# Side-chain changes in a nanobody against a DUF3836 protein

The target is a DUF3836 domain-containing protein from Bacteroidaceae.

Target sequence: MKATNLFKALAFSVLTLVSALNTEAKAQDNFITNDEVKNNLVVSRTIYKLDGNYLHNHIRYEFAYDEQNRLICKTANKWDGTSDKWEPYFQMTYRYEAGEIIMNYARWNESNHSYSKDMQQSVYALDEDNTPVVCQTVDKTVSMAEHK

Starting nanobody, numbered sequentially along the chain: EVQLLESGGGLVQPGGSLRLSCAASGRLSSDIYIGWFRQAPGKGREFVATIRWSDGSPYYGDSVKGRFTISRDNSKNTAYLQMNSLRAEDTAVYYCAAIRDDFLSVFYEDGYDYWGQGTQVTVSS

Here is the predicted structure of the unmutated complex.
């Protein structure tokens, strides 16, 4: 085996092997989604990770809507396989005002058993077709985080 | 059933370019967003870019706007992140992620339903 061919093979194999091993060593996640639908609205969504023929619980959402069928609350729970329990994860709430949608994001605070008052807020302007356009994210975490 | 398979990471010199790919398998809805987050050592995940699948509308984080371009190829169910003018601070694991039907959550990592395994991008001389 010539040294030049061995060197190229080793260098390429190491780079390819590291990439392949990182991919292969971390099994590619395969996600399965189950939606619960009422009146053409998704009211619950469960995300599973598939491992062989076994589904592992992962994340579950609950969705709430106003009387105009607009999303007003997305509550996320995360599976804790150690305790075999769904635990609160985060909550997004939505207000619809003239020309704007205001979304608040709050993580669950285990110490208080409540959603954090250190919220991140996003304000979305609506265009003339009532379609949200990107607005500034107002980082309430900075203004709220010092005192809760 | 959804899988996201990232590729295109590697080592690159400052000022160089890389293109990441995220191939999605399974059924994609027309309301999906596919994008990237990145995580540098010792830091949380940072929003990089996302693309609305239905019309190709791109959205960028402030730190990459003007340098990175996200695009998609509907026929291959693949999103691309073209990263130009790379800097040392762009070194991170880049994760492809997807979210259904929720533009109002696309800037928040916790809102994304589906995740790839990550691909390393290293910018160094």
């Amino acid at each position: 085996m010539k040294a030049t061919n061995l060197f190229k093979a080793l260098a390429f194999s190491v780079l390819t092997l590291v990439s392949a091993l990182n991919t292969e060593a971390k099994a590619q996640d395969n996600f399965i989604t189950n939606d619960e639908v009422k009146n053409n609205l998704v009211v619950s969504r469960t995300i599973y990770k598939l491992d062989g023929n076994y589904l592992h619980n992962h994340i579950r959402y609950e969705f709430a809507y106003d009387e105009q069928n607009r999303l007003i609350c997305k509550t996320a729970n995360k599976w804790d396989g150690t305790s075999d329990k769904w635990e609160p994860y985060f909550q997004m709430t939505y207000r619809y005002e003239a020309g704007e949608i205001i979304m608040n994001y709050a993580r669950w605070n285990e110490s208080n058993h409540s959603y954090s008052k250190d919220m991140q807020q996003s304000v979305y302007a609506l265009d003339e077709d009532n379609t949200p356009v990107v607005c500034q994210t107002v980082d309430k975490t900075v203004s709220m985080a010092e005192h809760k | 059933e959804v899988q996201l398979l990232e590729s295109g990471g590697g080592l690159v010199q400052p000022g160089g370019s890389l293109r990441l790919s995220c191939a999605a398998s399974g059924r994609l809805s027309s309301d999906i967003y596919i994008g990237w987050f990145r995580q540098a050592p010792g830091k949380g995940r940072e929003f990089v870019a996302t693309i609305r699948w239905s019309d190709g509308s791109p959205y960028y984080g402030d730190s990459v706007k003007g340098r990175f371009t996200i695009s998609r190829d509907n026929s291959k169910n693949t999103a691309y992140l073209q990263m130009n003018s790379l800097r040392a601070e762009d070194t991170a694991v880049y994760y492809c992620a997807a979210i259904r039907d929720d533009f109002l959550s696309v800037f928040y990592e916790d809102g994304y339903d589906y995740w790839g395994q990550g691909t390393q991008v290293t910018v160094s001389s």

All structures and binding outcomes here come from computation, not from experiment.

Step 1. P58→T + R100→L + Y108→I ranks higher than the starting design and becomes the current lead. Binder R100 in CDR3 sits near target R45, whereas leucine packs against that arginine, probably relieving a repulsion between positive charges. I108 keeps the tyrosine's contacts with target M92, M103 and Y105 but gives up Q120 and a hydrogen bond to S122, suggesting that the hydrophobic patch matters more. Position 58 in CDR2 makes no lasting contact. The contribution of each change is not isolated.

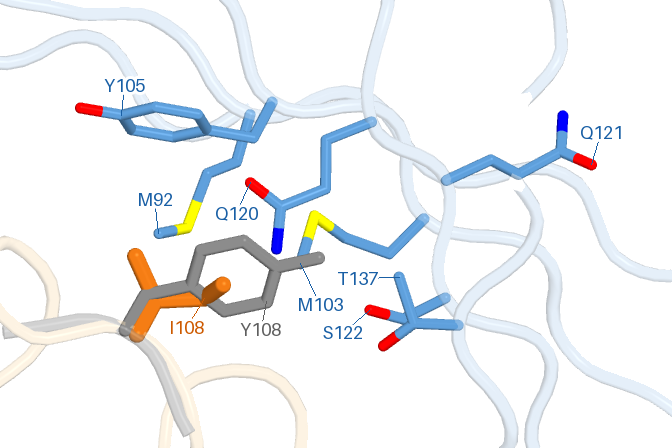
Y108→I, with the old side chain gray, the new one orange, and target residues including M92, M103, Y105 and S122 blue. In every panel, a dashed line is a polar contact in that particular model; the text follows the consensus of the predictions, so the two can differ.

Step 2. R52→N + D110→I + G111→S + Y114→L scores far below the current lead and is dropped. The variant cannot be placed reliably, so only the old contacts offer clues. Binder D110 hydrogen-bonds to target Y89 and Y105 and forms a salt bridge with R107, while binder Y114 hydrogen-bonds to target T33. Aliphatic side chains cannot supply these bonds, which may explain the result.

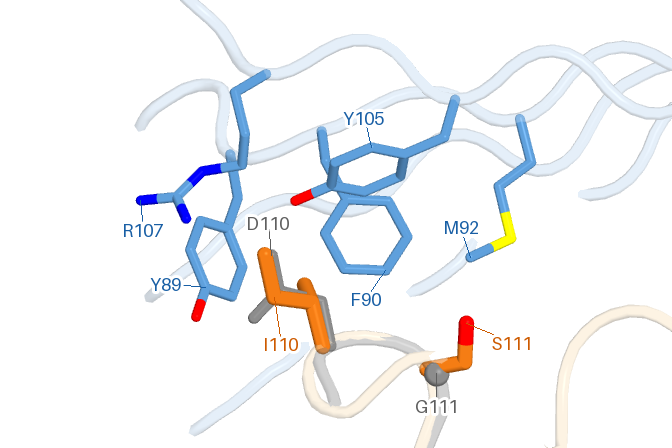
D110→I and G111→S near target Y89, F90, M92, Y105 and R107.

Step 3. With L100→W + D113→M + Y114→S, predicted affinity is far lower, and the lead stands. No dependable binding geometry emerges. Methionine removes the carboxylate from binder D113, which hydrogen-bonds to target Y61, and serine lacks the ring that binder Y114 rests against target F31 and I47. Tryptophan may also be too bulky beside target R45.

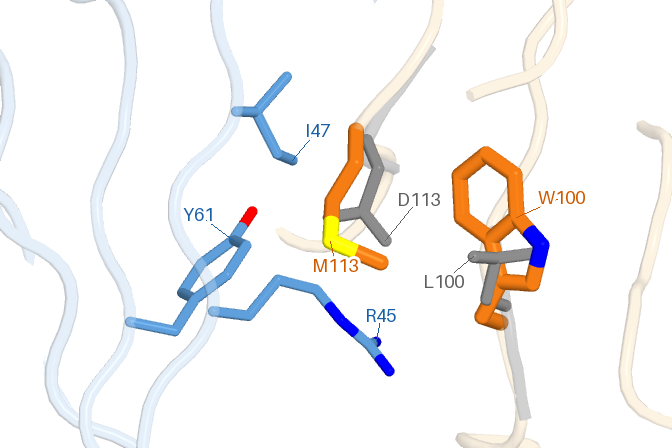
D113→M and L100→W beside target R45, I47 and Y61.

Step 4. L104→I + S105→L + D110→W is predicted to bind much worse and is not kept. In the lead, binder L104 nestles among target Y94, I101, Y124 and P132, and binder S105 lies against target M92. Altered branching and extra bulk could disturb that fit, while tryptophan cannot form the salt bridge with target R107. The variant's own placement is uncertain.

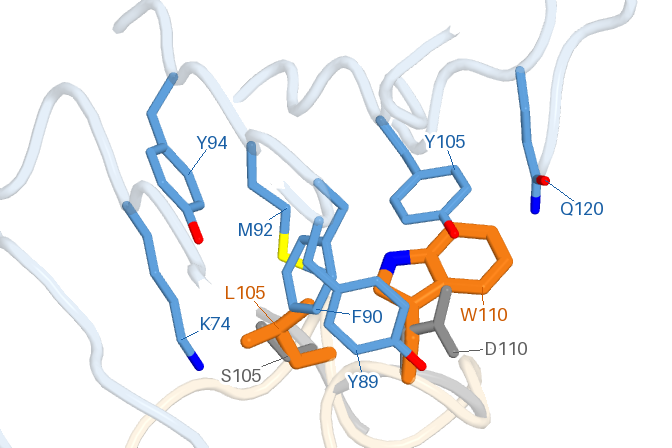
D110→W and S105→L with target K74, Y89, F90, M92 and Y105.

Step 5. F107→W + I108→M + Y114→V ranks far lower, leaving the lead unchanged. Binder F107 contacts target Y124 and C135, and binder I108 covers the patch around target M103. The replacements are hydrophobic too, yet the model finds no convincing complex, so shape probably matters as well. Valine would also shorten the reach of position 114 toward target I47 and T33.

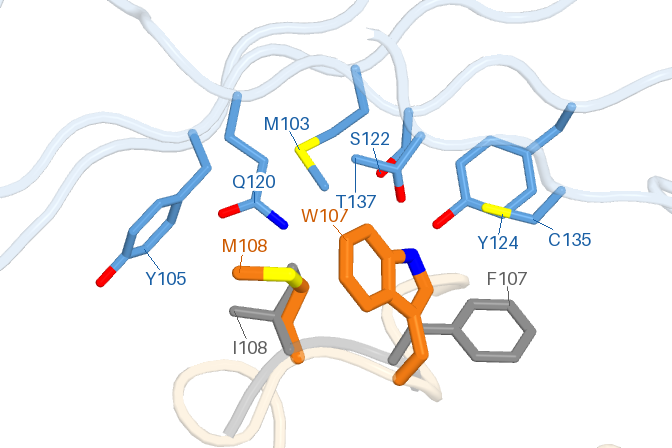
I108→M and F107→W near target M103, Y105, Y124 and C135.

Step 6. Predicted affinity for L104→F + D113→M + Y114→V is much lower, and the changes are discarded. F104 retains the leucine's partners. M113 touches target F31 and I47 but loses Y61, and V114 keeps only target F31. The nanobody shifts, breaking the backbone hydrogen bond between its V2 and target F31. These losses point more toward positions 113 and 114 than toward 104.

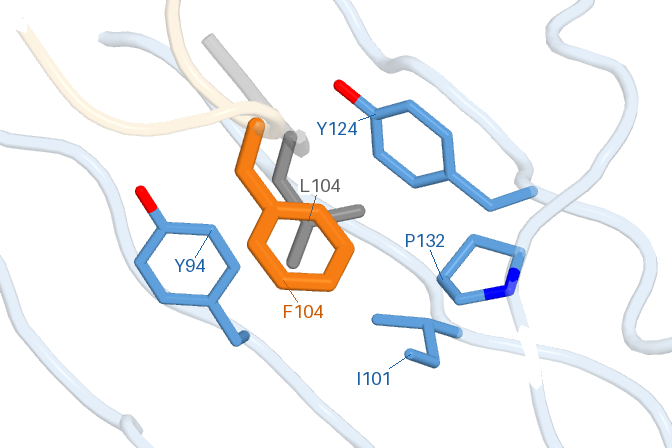
L104→F among target Y94, I101, Y124 and P132.

Step 7. I99→L + V106→A + D113→E scores far above the current lead and replaces it. E113 preserves the aspartate's contacts with target I47 and Y61, including the hydrogen bond to Y61, and adds packing against F31 and I59 and a backbone hydrogen bond to H58. Its extra methylene plausibly lets it lie across these strands while keeping a polar tip. Binder L99 only grazes target F31, and A106 has no stable contact. The nanobody also repositions, bringing its E1 against target K49. Glutamate is the likeliest contributor, though it is not tested alone.

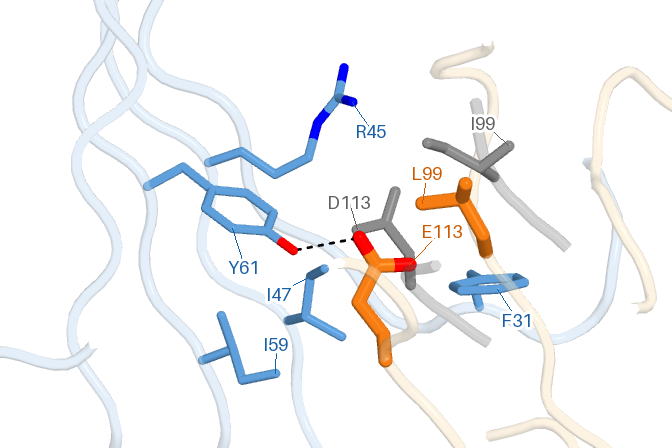
D113→E and I99→L with target F31, R45, I47, I59 and Y61.

Step 8. I32→V + F103→Y + S105→K ranks far lower than the new lead and is set aside. Its docking is unresolved. Binder S105 now hydrogen-bonds to target K74, so lysine there would probably be repelled. Tyrosine adds a hydroxyl where binder F103 meets target Y124, P132 and V133, and valine trims a CDR1 side chain that touches target D29 and F31.

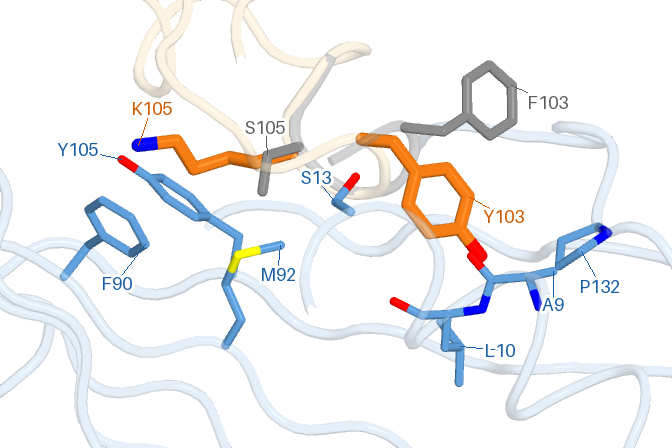
F103→Y and S105→K with target residues including F90, M92, Y105 and P132.

Step 9. F103→L + S105→I + F107→M is predicted to bind far worse, so the lead is retained. The changes remove the binder's aromatic rings from beside target Y124, along with the serine hydroxyl near target K74. Either loss could be costly, but there is no trustworthy structure to separate them.

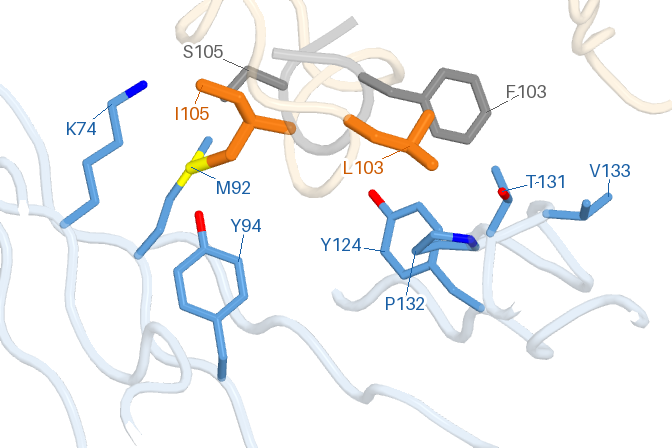
S105→I and F103→L near target K74, M92, Y124, P132 and V133.

Step 10. L100→D + S105→D + D110→F scores far below the lead and goes no further. The new aspartates might seem suited to target R45 and K74, but no reliable complex results. Charge may substitute poorly for the packing of binder L100 against target F31, and phenylalanine at 110 forfeits the salt bridge with target R107.

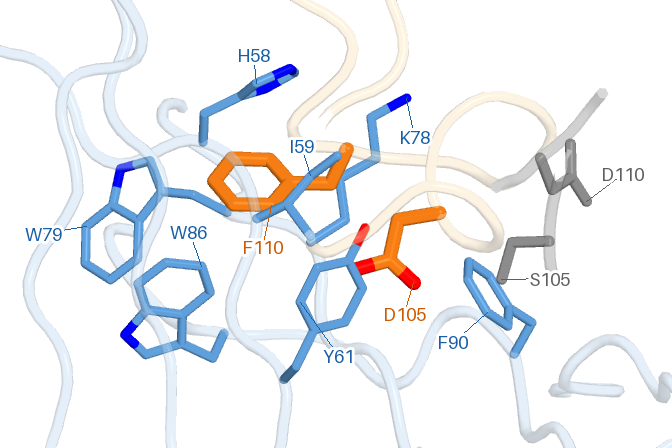
D110→F and S105→D with target residues including Y61, K78, W86 and F90.

Step 11. For G26→L + S30→G + Y59→R + S105→D, predicted affinity is far lower, and the lead stays. The binding mode is undefined. Glycine removes the hydroxyl of binder S30, which hydrogen-bonds to target D29. Aspartate at 105 would put a charge against target M92, near a K74 already paired with binder D102. Binder G26 and Y59 make only marginal contacts, which explain little.

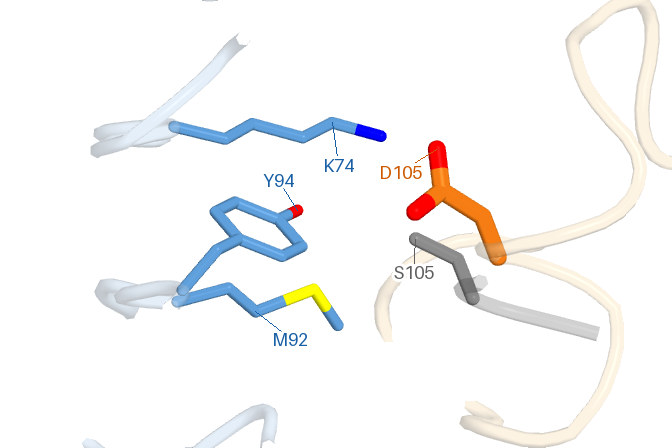
S105→D beside target K74, M92 and Y94.

Step 12. S30→Y + Y59→I + S105→R ranks much lower and is rejected. The model does not settle on a placement. Large residues replace the small serines bonded to target D29 and K74, and arginine would bring positive charge toward that lysine. Every replacement of binder S105 accompanies a large drop, suggesting a tight polar site, although other changes are always present.

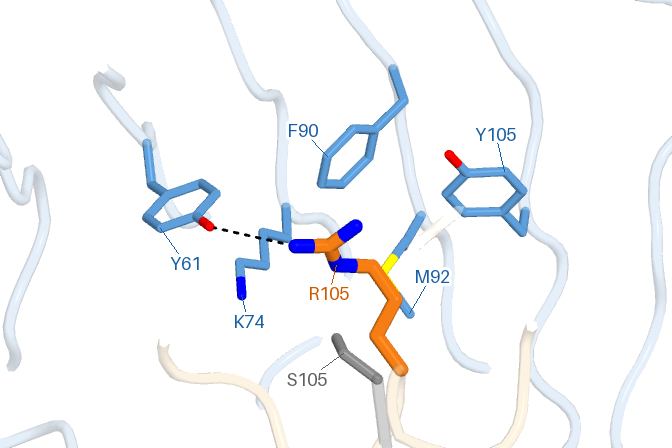
S105→R with target Y61, K74, F90, M92 and Y105.

Step 13. L28→I + D31→N + D55→S + E109→P is predicted to bind better and becomes the current lead. The contacts do not explain the gain. Binder I28 only brushes target N30, and the other new residues have no persistent partner. The salt bridge from binder E109 to target R107 disappears, as does a hydrogen bond from binder S30 to target D29. Proline might stiffen CDR3 in a useful shape, but this is conjecture.

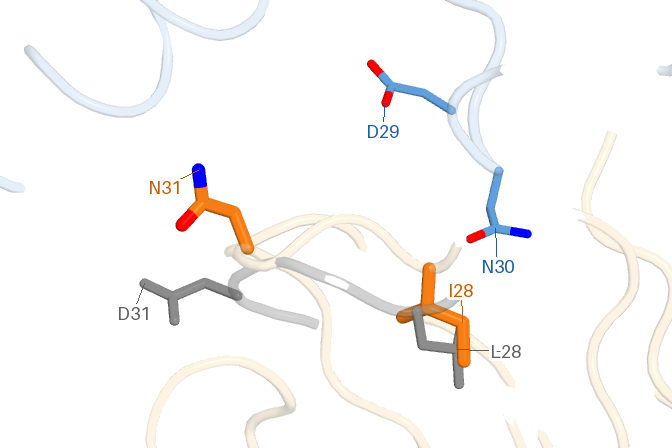
L28→I and D31→N near target D29 and N30.

Step 14. L99→V + F107→A + Y114→S scores far below that lead and is not adopted. Binder Y114 now lies against target F31, I47 and H58 and hydrogen-bonds to the backbone of Y48, while binder F107 rests on target Y124. Removing the rings probably strips packing from separate parts of the interface, though the variant's geometry is too uncertain to confirm it.

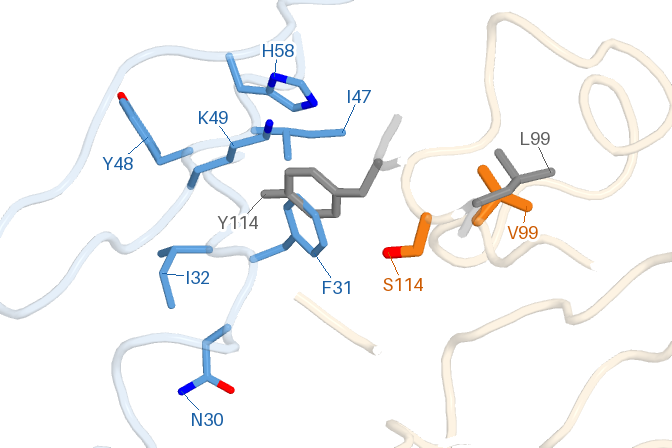
Y114→S and L99→V with target F31, I47, Y48 and H58.

Step 15. G26→L + R27→Y + I108→M + E113→K has much lower predicted affinity, and the lead holds. No credible arrangement is found. Lysine reverses the charge at 113, where it may lose the bond to target Y61 and be repelled by target R45. The CDR1 changes could also upset the backbone pairing between binder R27 and target N30.

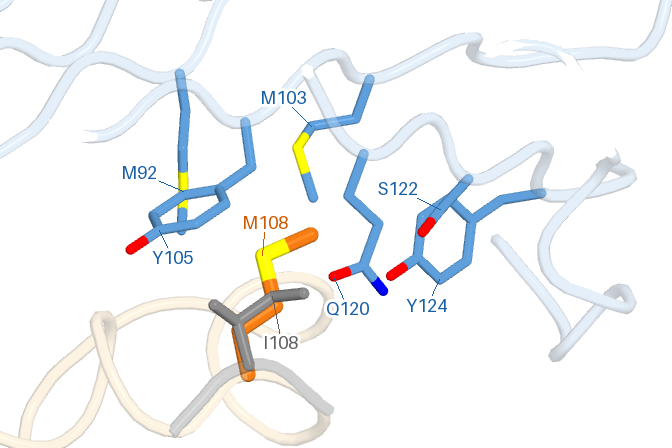
I108→M near target M92, M103 and Y105.

Step 16. I28→L + L100→R + I108→F + E113→D ranks far lower and is not carried forward. The nanobody shifts, and salt bridges form from its R100 to target D35 and its D113 to target R45. However, R100 again approaches the like-charged target R45, and D113 loses target F31, H58, I59 and Y61. Binder I32 and A98 also leave target F31, while F108 keeps the isoleucine's contacts and adds target Q120. The new salt bridges apparently do not make up for the lost packing and hydrogen bonds.

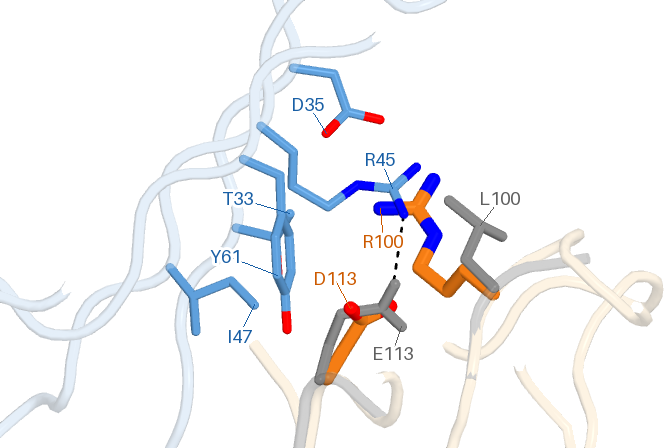
E113→D and L100→R with target T33, D35, R45, I47 and Y61.

The best design is the lead from step 13, which combines the changes of steps 1, 7 and 13 and is predicted to bind far better than the start, with a confidently modelled interface.

Final sequence: EVQLLESGGGLVQPGGSLRLSCAASGRISSNIYIGWFRQAPGKGREFVATIRWSSGSTYYGDSVKGRFTISRDNSKNTAYLQMNSLRAEDTAVYYCAALLDDFLSAFIPDGYEYWGQGTQVTVSS

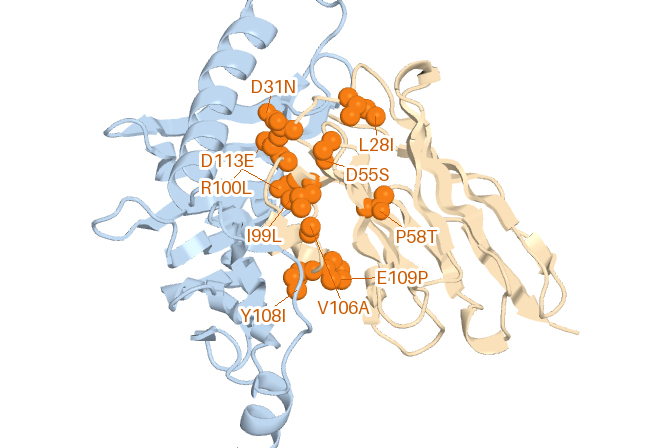
The final complex, with the target pale blue, the binder pale orange and side chains that differ from the start as orange spheres.

The predictions favor a CDR3 that spreads well-fitted hydrophobic side chains across the target's strands. Binder F103, L104 and F107 gather around target Y124, isoleucine at 108 covers target M92, M103 and Y105, and an uncharged leucine at 100 meets target F31 and R45. CDR1 adds backbone bonds to target N30 and packing against F31.

The favored polar residues are glutamate at 113 reaching target Y61, tyrosine at 114 beside target F31 and I47, aspartate at 110 bonded to target Y89, Y105 and R107, and D102 with a small serine at 105 facing target K74. Because changes always come in groups, these preferences are inferences. They argue against charge at 100, bulk or charge at 105, hydrophobic replacements for the acids at 110 and 113, removal of the rings at 103, 107 and 114, and trading broad packing for extra salt bridges.